Mutating a nanobody against a Bacillota helix-turn-helix protein

The starting design is a nanobody (VHH) that rests all three CDR loops against a helical patch of its target, a DNA-binding helix-turn-helix protein from Bacillota. The structures and binding effects described here are all computed rather than measured.

Target sequence: MNNFSEKLKELRIEKNLTQEELAKIIGVGVSAISMYEQGNRVPRDEIKIKLAKFFNKSVEEIFFVN

Starting nanobody: QVQLVETGGGLVQPGGSLRLSCTASGFDIRYFWINWVRQAPGKGLEWLSSIFVVFDTITYADSVKGRFTISRDNAKNTLYLQMNSLQPDDTAVYFCARALGGGPGSEFDYWGQGTQVTVSS

In silico complex, binder last:
Amino acid sequence: MNNFSEKLKELRIEKNLTQEELAKIIGVGVSAISMYEQGNRVPRDEIKIKLAKFFNKSVEEIFFVN
Amino acid sequence: QVQLVETGGGLVQPGGSLRLSCTASGFDIRYFWINWVRQAPGKGLEWLSSIFVVFDTITYADSVKGRFTISRDNAKNTLYLQMNSLQPDDTAVYFCARALGGGPGSEFDYWGQGTQVTVSS
């Protein structure tokens, strides 16, 4: 089970956001959000930091916890 | 319900300054792109500035860079636009507008009623 992809999806849904809406907030393409949530791509460090800040979590809490 | 309210407009002489306020209710202003835009008499909308507080990201249109500065008071859920060196061409209704993204091509989902700024020569 890909922990960060499921965690990211949970955080997005908790804020009542679509993938497209989150993509606009973060400044990435919607396909990038989709790939992160499918576990098909790991975000660059810059994007990890933005996601962590937006969801008020640490990078470790989202991307490094099993 | 989401609301944005602009205040602080008025009449000012060329070279003068004003500070506008944008106060949000119904949402936390820190977690959205907030944009300042203006509409001069008989003209279309002009994007001026965007801020996303949580990302500490602020951008300005070239036409106002160096003269206009955004600041914030998070406890009051309020952003400020400090406008210096005002000229007659700055005469407009000024709006703050919420969007999911920043910059001139953003689609805004909520607007304030606007505040009039008049710079008379």

Numbering runs sequentially along each chain, not by an antibody scheme. The patch consists of hydrophobic target residues, Ile25, Ile26 and Phe54, among several lysines. Each step mutates the incumbent, meaning the best design so far, and the mutations are kept only if they improve on it.

Step 1 is Phe55Trp in CDR2, where the phenylalanine lies against target Ile25, Ile26, Lys50 and Phe54. Predicted affinity decreases, and the variant cannot be placed reliably. The larger indole may fit this spot poorly.

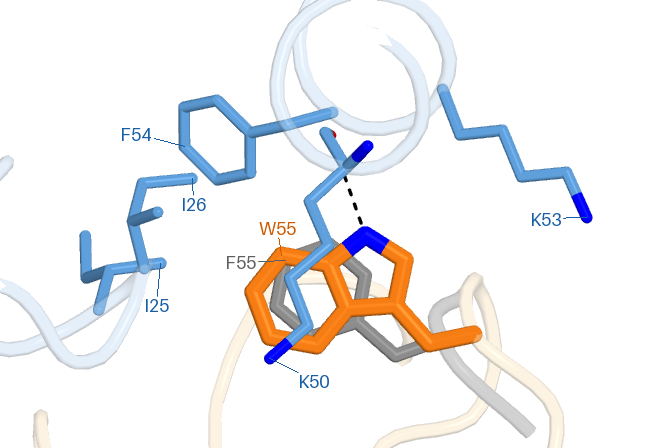
Phe55Trp, with the old side chain in gray, the new one in orange, and target Ile25, Ile26, Lys50, Lys53 and Phe54 in blue. Here and below, any dashes link polar atoms that lie close in one sampled model; the discussion ignores those that don't recur across predictions.

Step 2 combines Phe52Val, Val54Tyr, Phe55Met and Leu100Tyr. Besides Phe55, this replaces binder Phe52 (on target Ile25 and Phe54), Val54 (on target Lys53) and Leu100 (on target Glu21, Lys24 and Ile25). The result is lower predicted affinity, with no dependable pose. Perhaps too much nonpolar packing is reshaped at once.

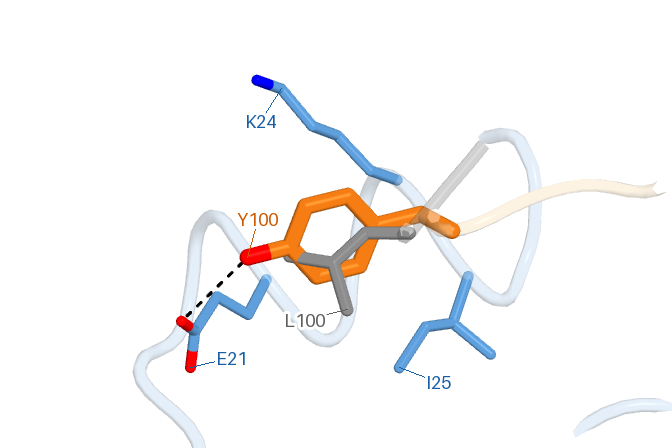
Leu100Tyr beside target Glu21, Lys24 and Ile25.

Step 3 makes Tyr31Phe, Trp33Tyr, Gly101Thr and Glu107Asp. Binder Tyr31 rests on target Phe54, Trp33 hydrogen-bonds to the target's Ile25 backbone, and the other two graze target Lys24. Predicted affinity falls. The binding geometry is uncertain, so contacts cannot say why.

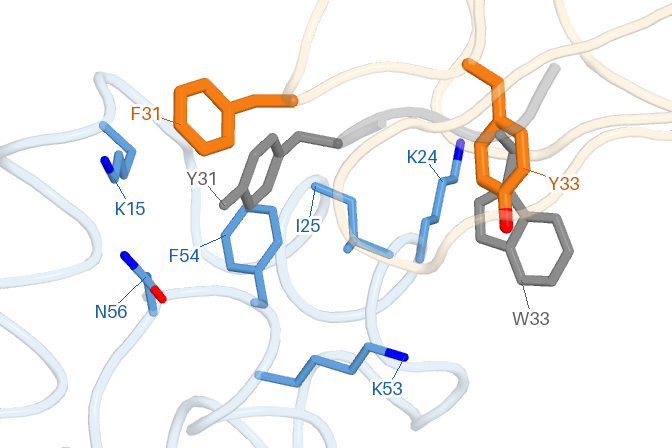
Tyr31Phe and Trp33Tyr near target Lys15, Ile25 and Phe54.

Step 4 brings Tyr31Asn, Phe52Ile, Asp56Glu and Thr57Glu. Both outgoing rings touch target Phe54, and Phe52 also touches target Ile25, while binder Asp56 and Thr57 make no steady contact. Predicted affinity increases, and this becomes the incumbent.

Asn31 still lies on target Phe54, Ile52 only brushes target Ile25, Glu56 stays unengaged, and Glu57 forms a salt bridge with target Lys50. Binder Phe32 now reaches target Ile25, and binder Val54 moves from target Lys53 to Phe54. Removing bulky rings may let their neighbors settle onto the patch, though no single mutation can be credited.

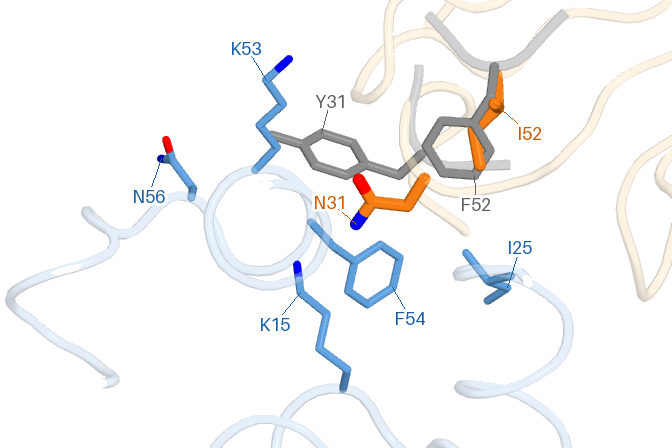
Tyr31Asn and Phe52Ile near target Lys15, Ile25 and Phe54.

Step 5 pairs Phe32Leu with Phe55Tyr, changing rings that both touch target Ile25. Predicted affinity decreases sharply, and no reliable pose emerges. Leucine may cover less surface, or the added hydroxyl may be costly to bury.

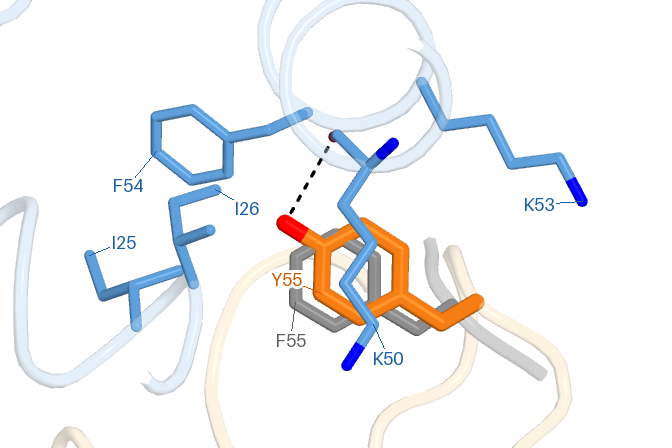
Phe55Tyr among target Ile25, Ile26, Lys50, Lys53 and Phe54.

Step 6 makes Ile29Val, at a position without steady target contact, and Gly101Thr, where glycine skims target Lys24. Predicted affinity rises, so both are carried forward.

The mutated residues touch no more than before. Elsewhere, binder Asn31 gains hydrogen bonds to target Lys15 and the target's Phe54 backbone, and binder Phe32 adds target Leu17. Binder Phe55 loses target Ile26, and the Glu57 salt bridge disappears, suggesting it is dispensable. The benefit may be indirect, through loop shape.

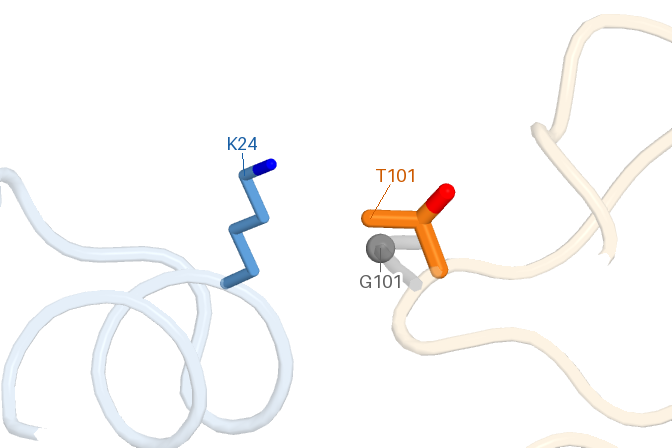
Gly101Thr beside target Lys24.

Step 7 is Trp33Tyr alone. By now the tryptophan has no steady hold on the target. Predicted affinity increases, giving a new incumbent. Tyr33 just grazes target Ile25, while binder Asn31 adds packing against target Lys15, so the smaller ring may help CDR1 settle. The same mutation was in the losing set of step 3, which shows how companions or background can hide a useful change.

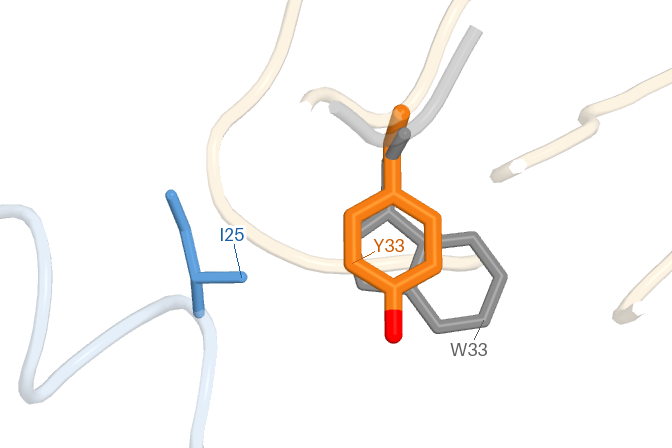
Trp33Tyr beside target Ile25.

Step 8 tries Asp28Phe, Asn31Asp, Phe32Leu and Val54Thr. In the incumbent, Asp28 has a salt bridge to target Lys15, Asn31 links target Lys15 and Phe54, Phe32 covers target Leu17 and Ile25, and Val54 meets target Phe54. A large decrease in predicted affinity follows. With no trustworthy pose, the removed salt bridge and poorer nonpolar packing are only candidate causes.

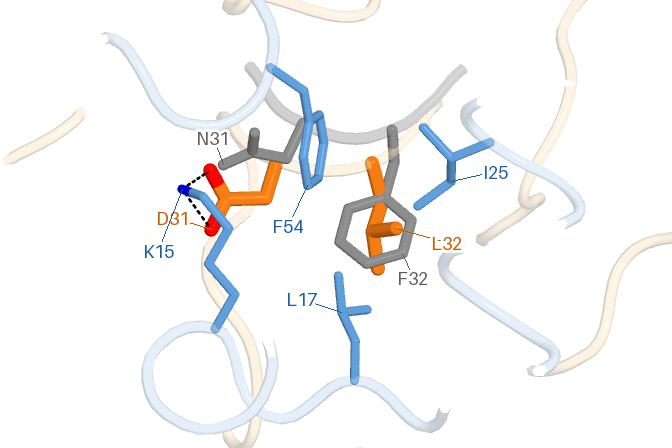
Asn31Asp and Phe32Leu near target Lys15, Leu17, Ile25 and Phe54.

Step 9 rewrites CDR1 with Asp28Glu, Asn31His, Phe32Thr and Tyr33Arg. Together the old residues span target Lys15, Leu17, Ile25 and Phe54. Predicted affinity drops steeply, and the placement is uncertain. Threonine probably cannot replace a ring on hydrophobic side chains, and arginine may be unwelcome near so many lysines.

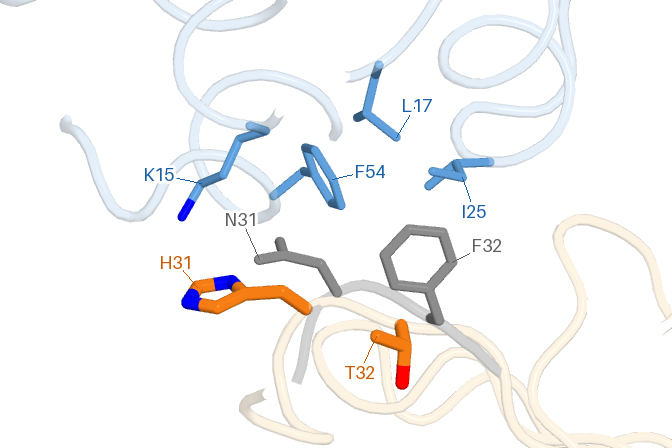
Asn31His and Phe32Thr near target Lys15, Leu17, Ile25 and Phe54.

Step 10 combines Asn31Asp, Ile52Leu, Phe55Tyr and Thr101Asn. Asn31 holds its hydrogen bonds, Phe55 now sits against target Ile25, Lys50, Lys53 and Phe54, and Ile52 and Thr101 lightly touch target Ile25 and Lys24, respectively. Predicted affinity is much lower, with no convincing pose. One possible cause is that aspartate, unlike asparagine, has no side-chain hydrogen to donate to a backbone carbonyl.

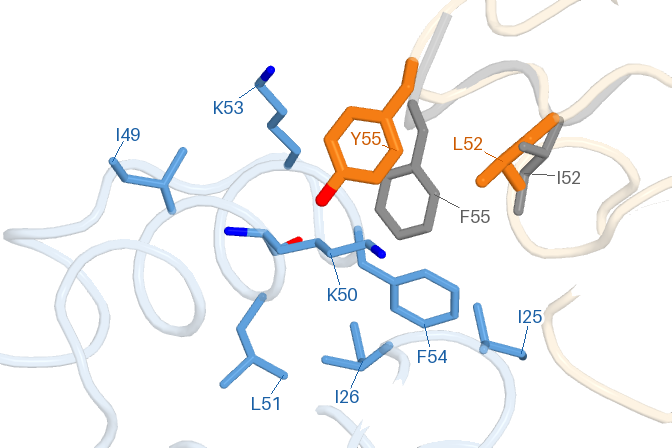
Phe55Tyr and Ile52Leu, laid onto the earlier design's pose, near target Ile25, Lys50, Lys53 and Phe54.

Step 11 makes Asp28Gln, Asn31Glu, Phe55Tyr and Leu100Phe. This alters the binder's links to target Lys15, its ring beside target Ile25 and Phe54, and its leucine on target Glu21, Lys24 and Ile25. Predicted affinity decreases greatly.

Gln28 loses the salt bridge. Glu31 forms its own with target Lys15 and keeps the packing, but lacks the bond to the target's Phe54 backbone. Tyr55 hydrogen-bonds to the target's Lys50 backbone and stays on Lys50 and Lys53, but leaves Ile25 and Phe54. Phe100 keeps leucine's partners. Binder Arg30 bonds to the target's Lys53 backbone, binder Val54 shifts from target Phe54 to Lys53, and binder Phe32 loses target Leu17 and Ile25. The new polar contacts apparently do not pay for the lost hydrophobic ones.

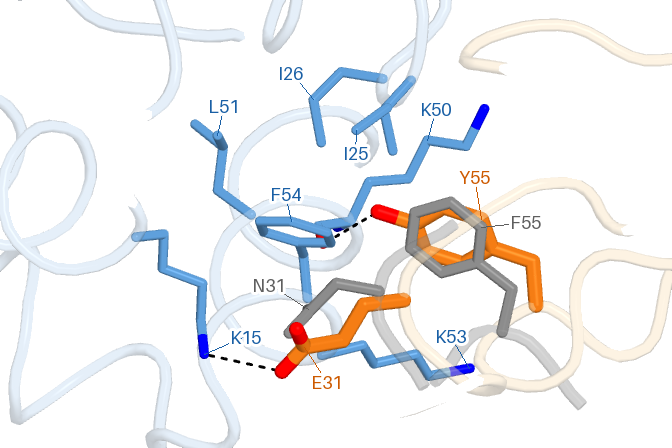
Phe55Tyr and Asn31Glu near target Lys15, Ile25, Lys50, Lys53 and Phe54.

Step 12 pairs Asp28Glu with Val54Tyr, at residues touching target Lys15 and Phe54, respectively. Predicted affinity falls a long way, and the complex is poorly defined. Charge is conserved, so glutamate's extra length or tyrosine's bulk may be responsible.

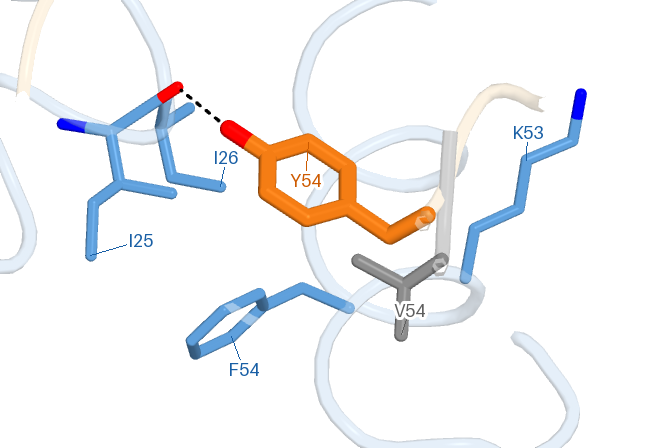
Val54Tyr near target Ile25, Ile26, Lys53 and Phe54.

Step 13 introduces Asn31Ile, Tyr33Val, Phe55Gln and Thr101Gln. Asn31 and Phe55 both contact target Phe54, whereas Tyr33 and Thr101 only skim the target. The decrease in predicted affinity is large, and no clear pose results. The chemistry looks mismatched, with a hydrocarbon replacing a hydrogen-bonding amide and an amide replacing a hydrophobic ring.

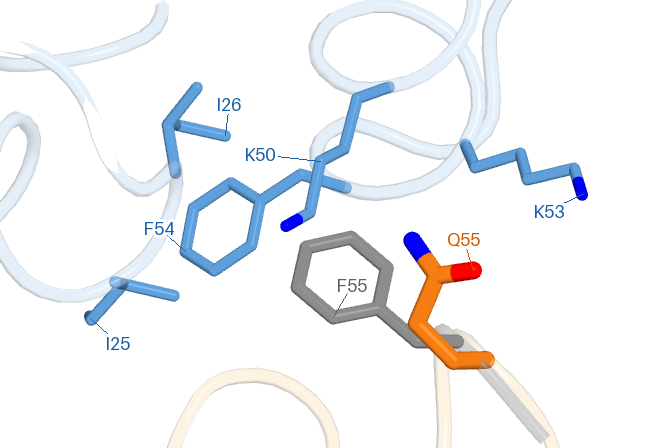
Phe55Gln, laid onto the earlier design's pose, near target Ile25, Lys50, Lys53 and Phe54.

Step 14 uses Asn31Ser, Phe55Gln, Leu100Tyr and Thr101Asp. The first two positions meet target Phe54, and the CDR3 pair lies by target Lys24. Predicted affinity declines heavily. The pose is unreliable, but serine may be too short for asparagine's bonds, and more polar residues at 55 and 100 may suit target Ile25 poorly.

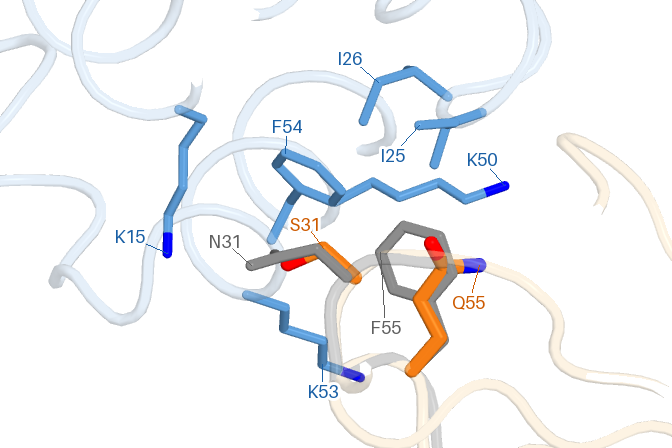
Phe55Gln and Asn31Ser, laid onto the earlier design's pose, near target Lys15, Ile25, Lys50 and Phe54.

Step 15 makes Asp28Asn, Asn31Tyr, Gly105Arg and Phe108Tyr. The CDR1 pair engages target Lys15, while the CDR3 pair has no steady contact. Predicted affinity ends up far below the incumbent's. Neutral Asn28 loses the salt bridge. Tyr31 retains the packing and a hydrogen bond to target Lys15, but not the bond to the target's Phe54 backbone. Arg105 and Tyr108 remain unengaged, so the CDR1 losses are the likelier explanation, though indirect effects are possible.

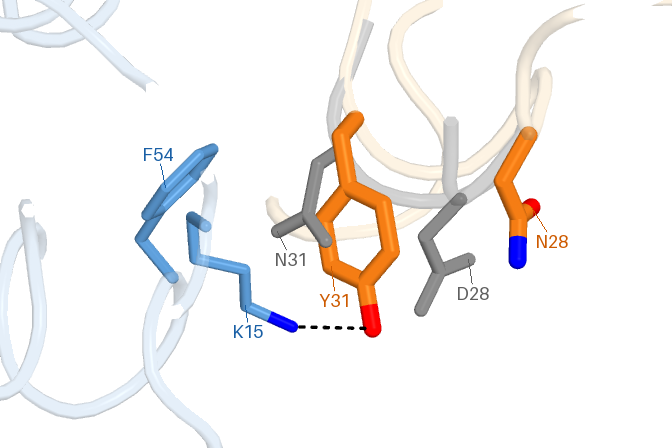
Asn31Tyr and Asp28Asn beside target Lys15 and Phe54.

Step 16 combines Asn31Met and Val54Tyr, both at residues resting on target Phe54. Predicted affinity decreases sharply, without a dependable pose. Methionine cannot reproduce the amide's hydrogen bonds, and tyrosine may crowd the space valine fills.

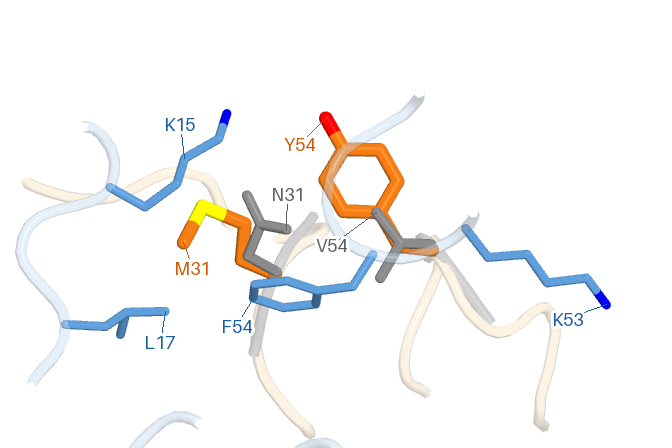
Asn31Met and Val54Tyr near target Lys15, Leu17, Lys53 and Phe54.

The best design overall comes from step 7 and carries Ile29Val, Tyr31Asn, Trp33Tyr, Phe52Ile, Asp56Glu, Thr57Glu and Gly101Thr. Its predicted affinity is far higher than the starting design's, and its modelled interface is moderately confident.

Final nanobody: QVQLVETGGGLVQPGGSLRLSCTASGFDVRNFYINWVRQAPGKGLEWLSSIIVVFEEITYADSVKGRFTISRDNAKNTLYLQMNSLQPDDTAVYFCARALTGGPGSEFDYWGQGTQVTVSS

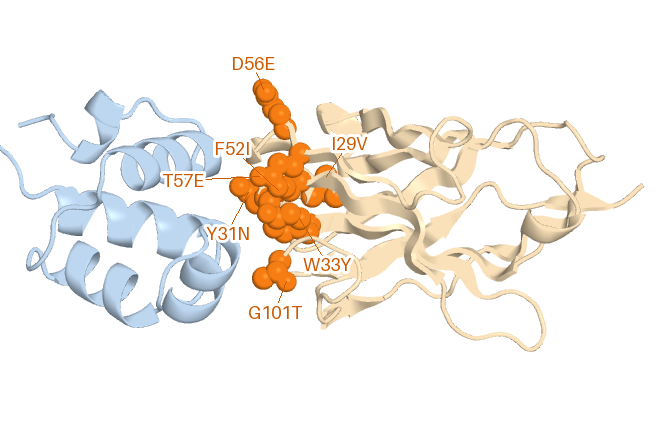
The whole final complex, with the target in pale blue, the binder in pale orange, and side chains that differ from the start as orange spheres.

The predictions favor a binder that covers the hydrophobic patch with nonpolar side chains: Phe32 on target Leu17 and Ile25, a compact Val54 on target Phe54, Phe55 among target Ile25, Lys50, Lys53 and Phe54, and Leu100 on target Glu21, Lys24 and Ile25. Alongside these, they favor a short acid at binder position 28 to pair with target Lys15, and a small amide at 31 to bond with that lysine and the target's Phe54 backbone. In this setting, tyrosine is preferred to tryptophan at binder position 33.

They argue against a larger or more polar residue at binder position 55, a bulky one at 54, removing the ring at 32, and trading hydrophobic coverage for extra polar contacts. Only Phe55Trp and Trp33Tyr are tested alone, so the other preferences are inferred from contacts and from mutations made in groups.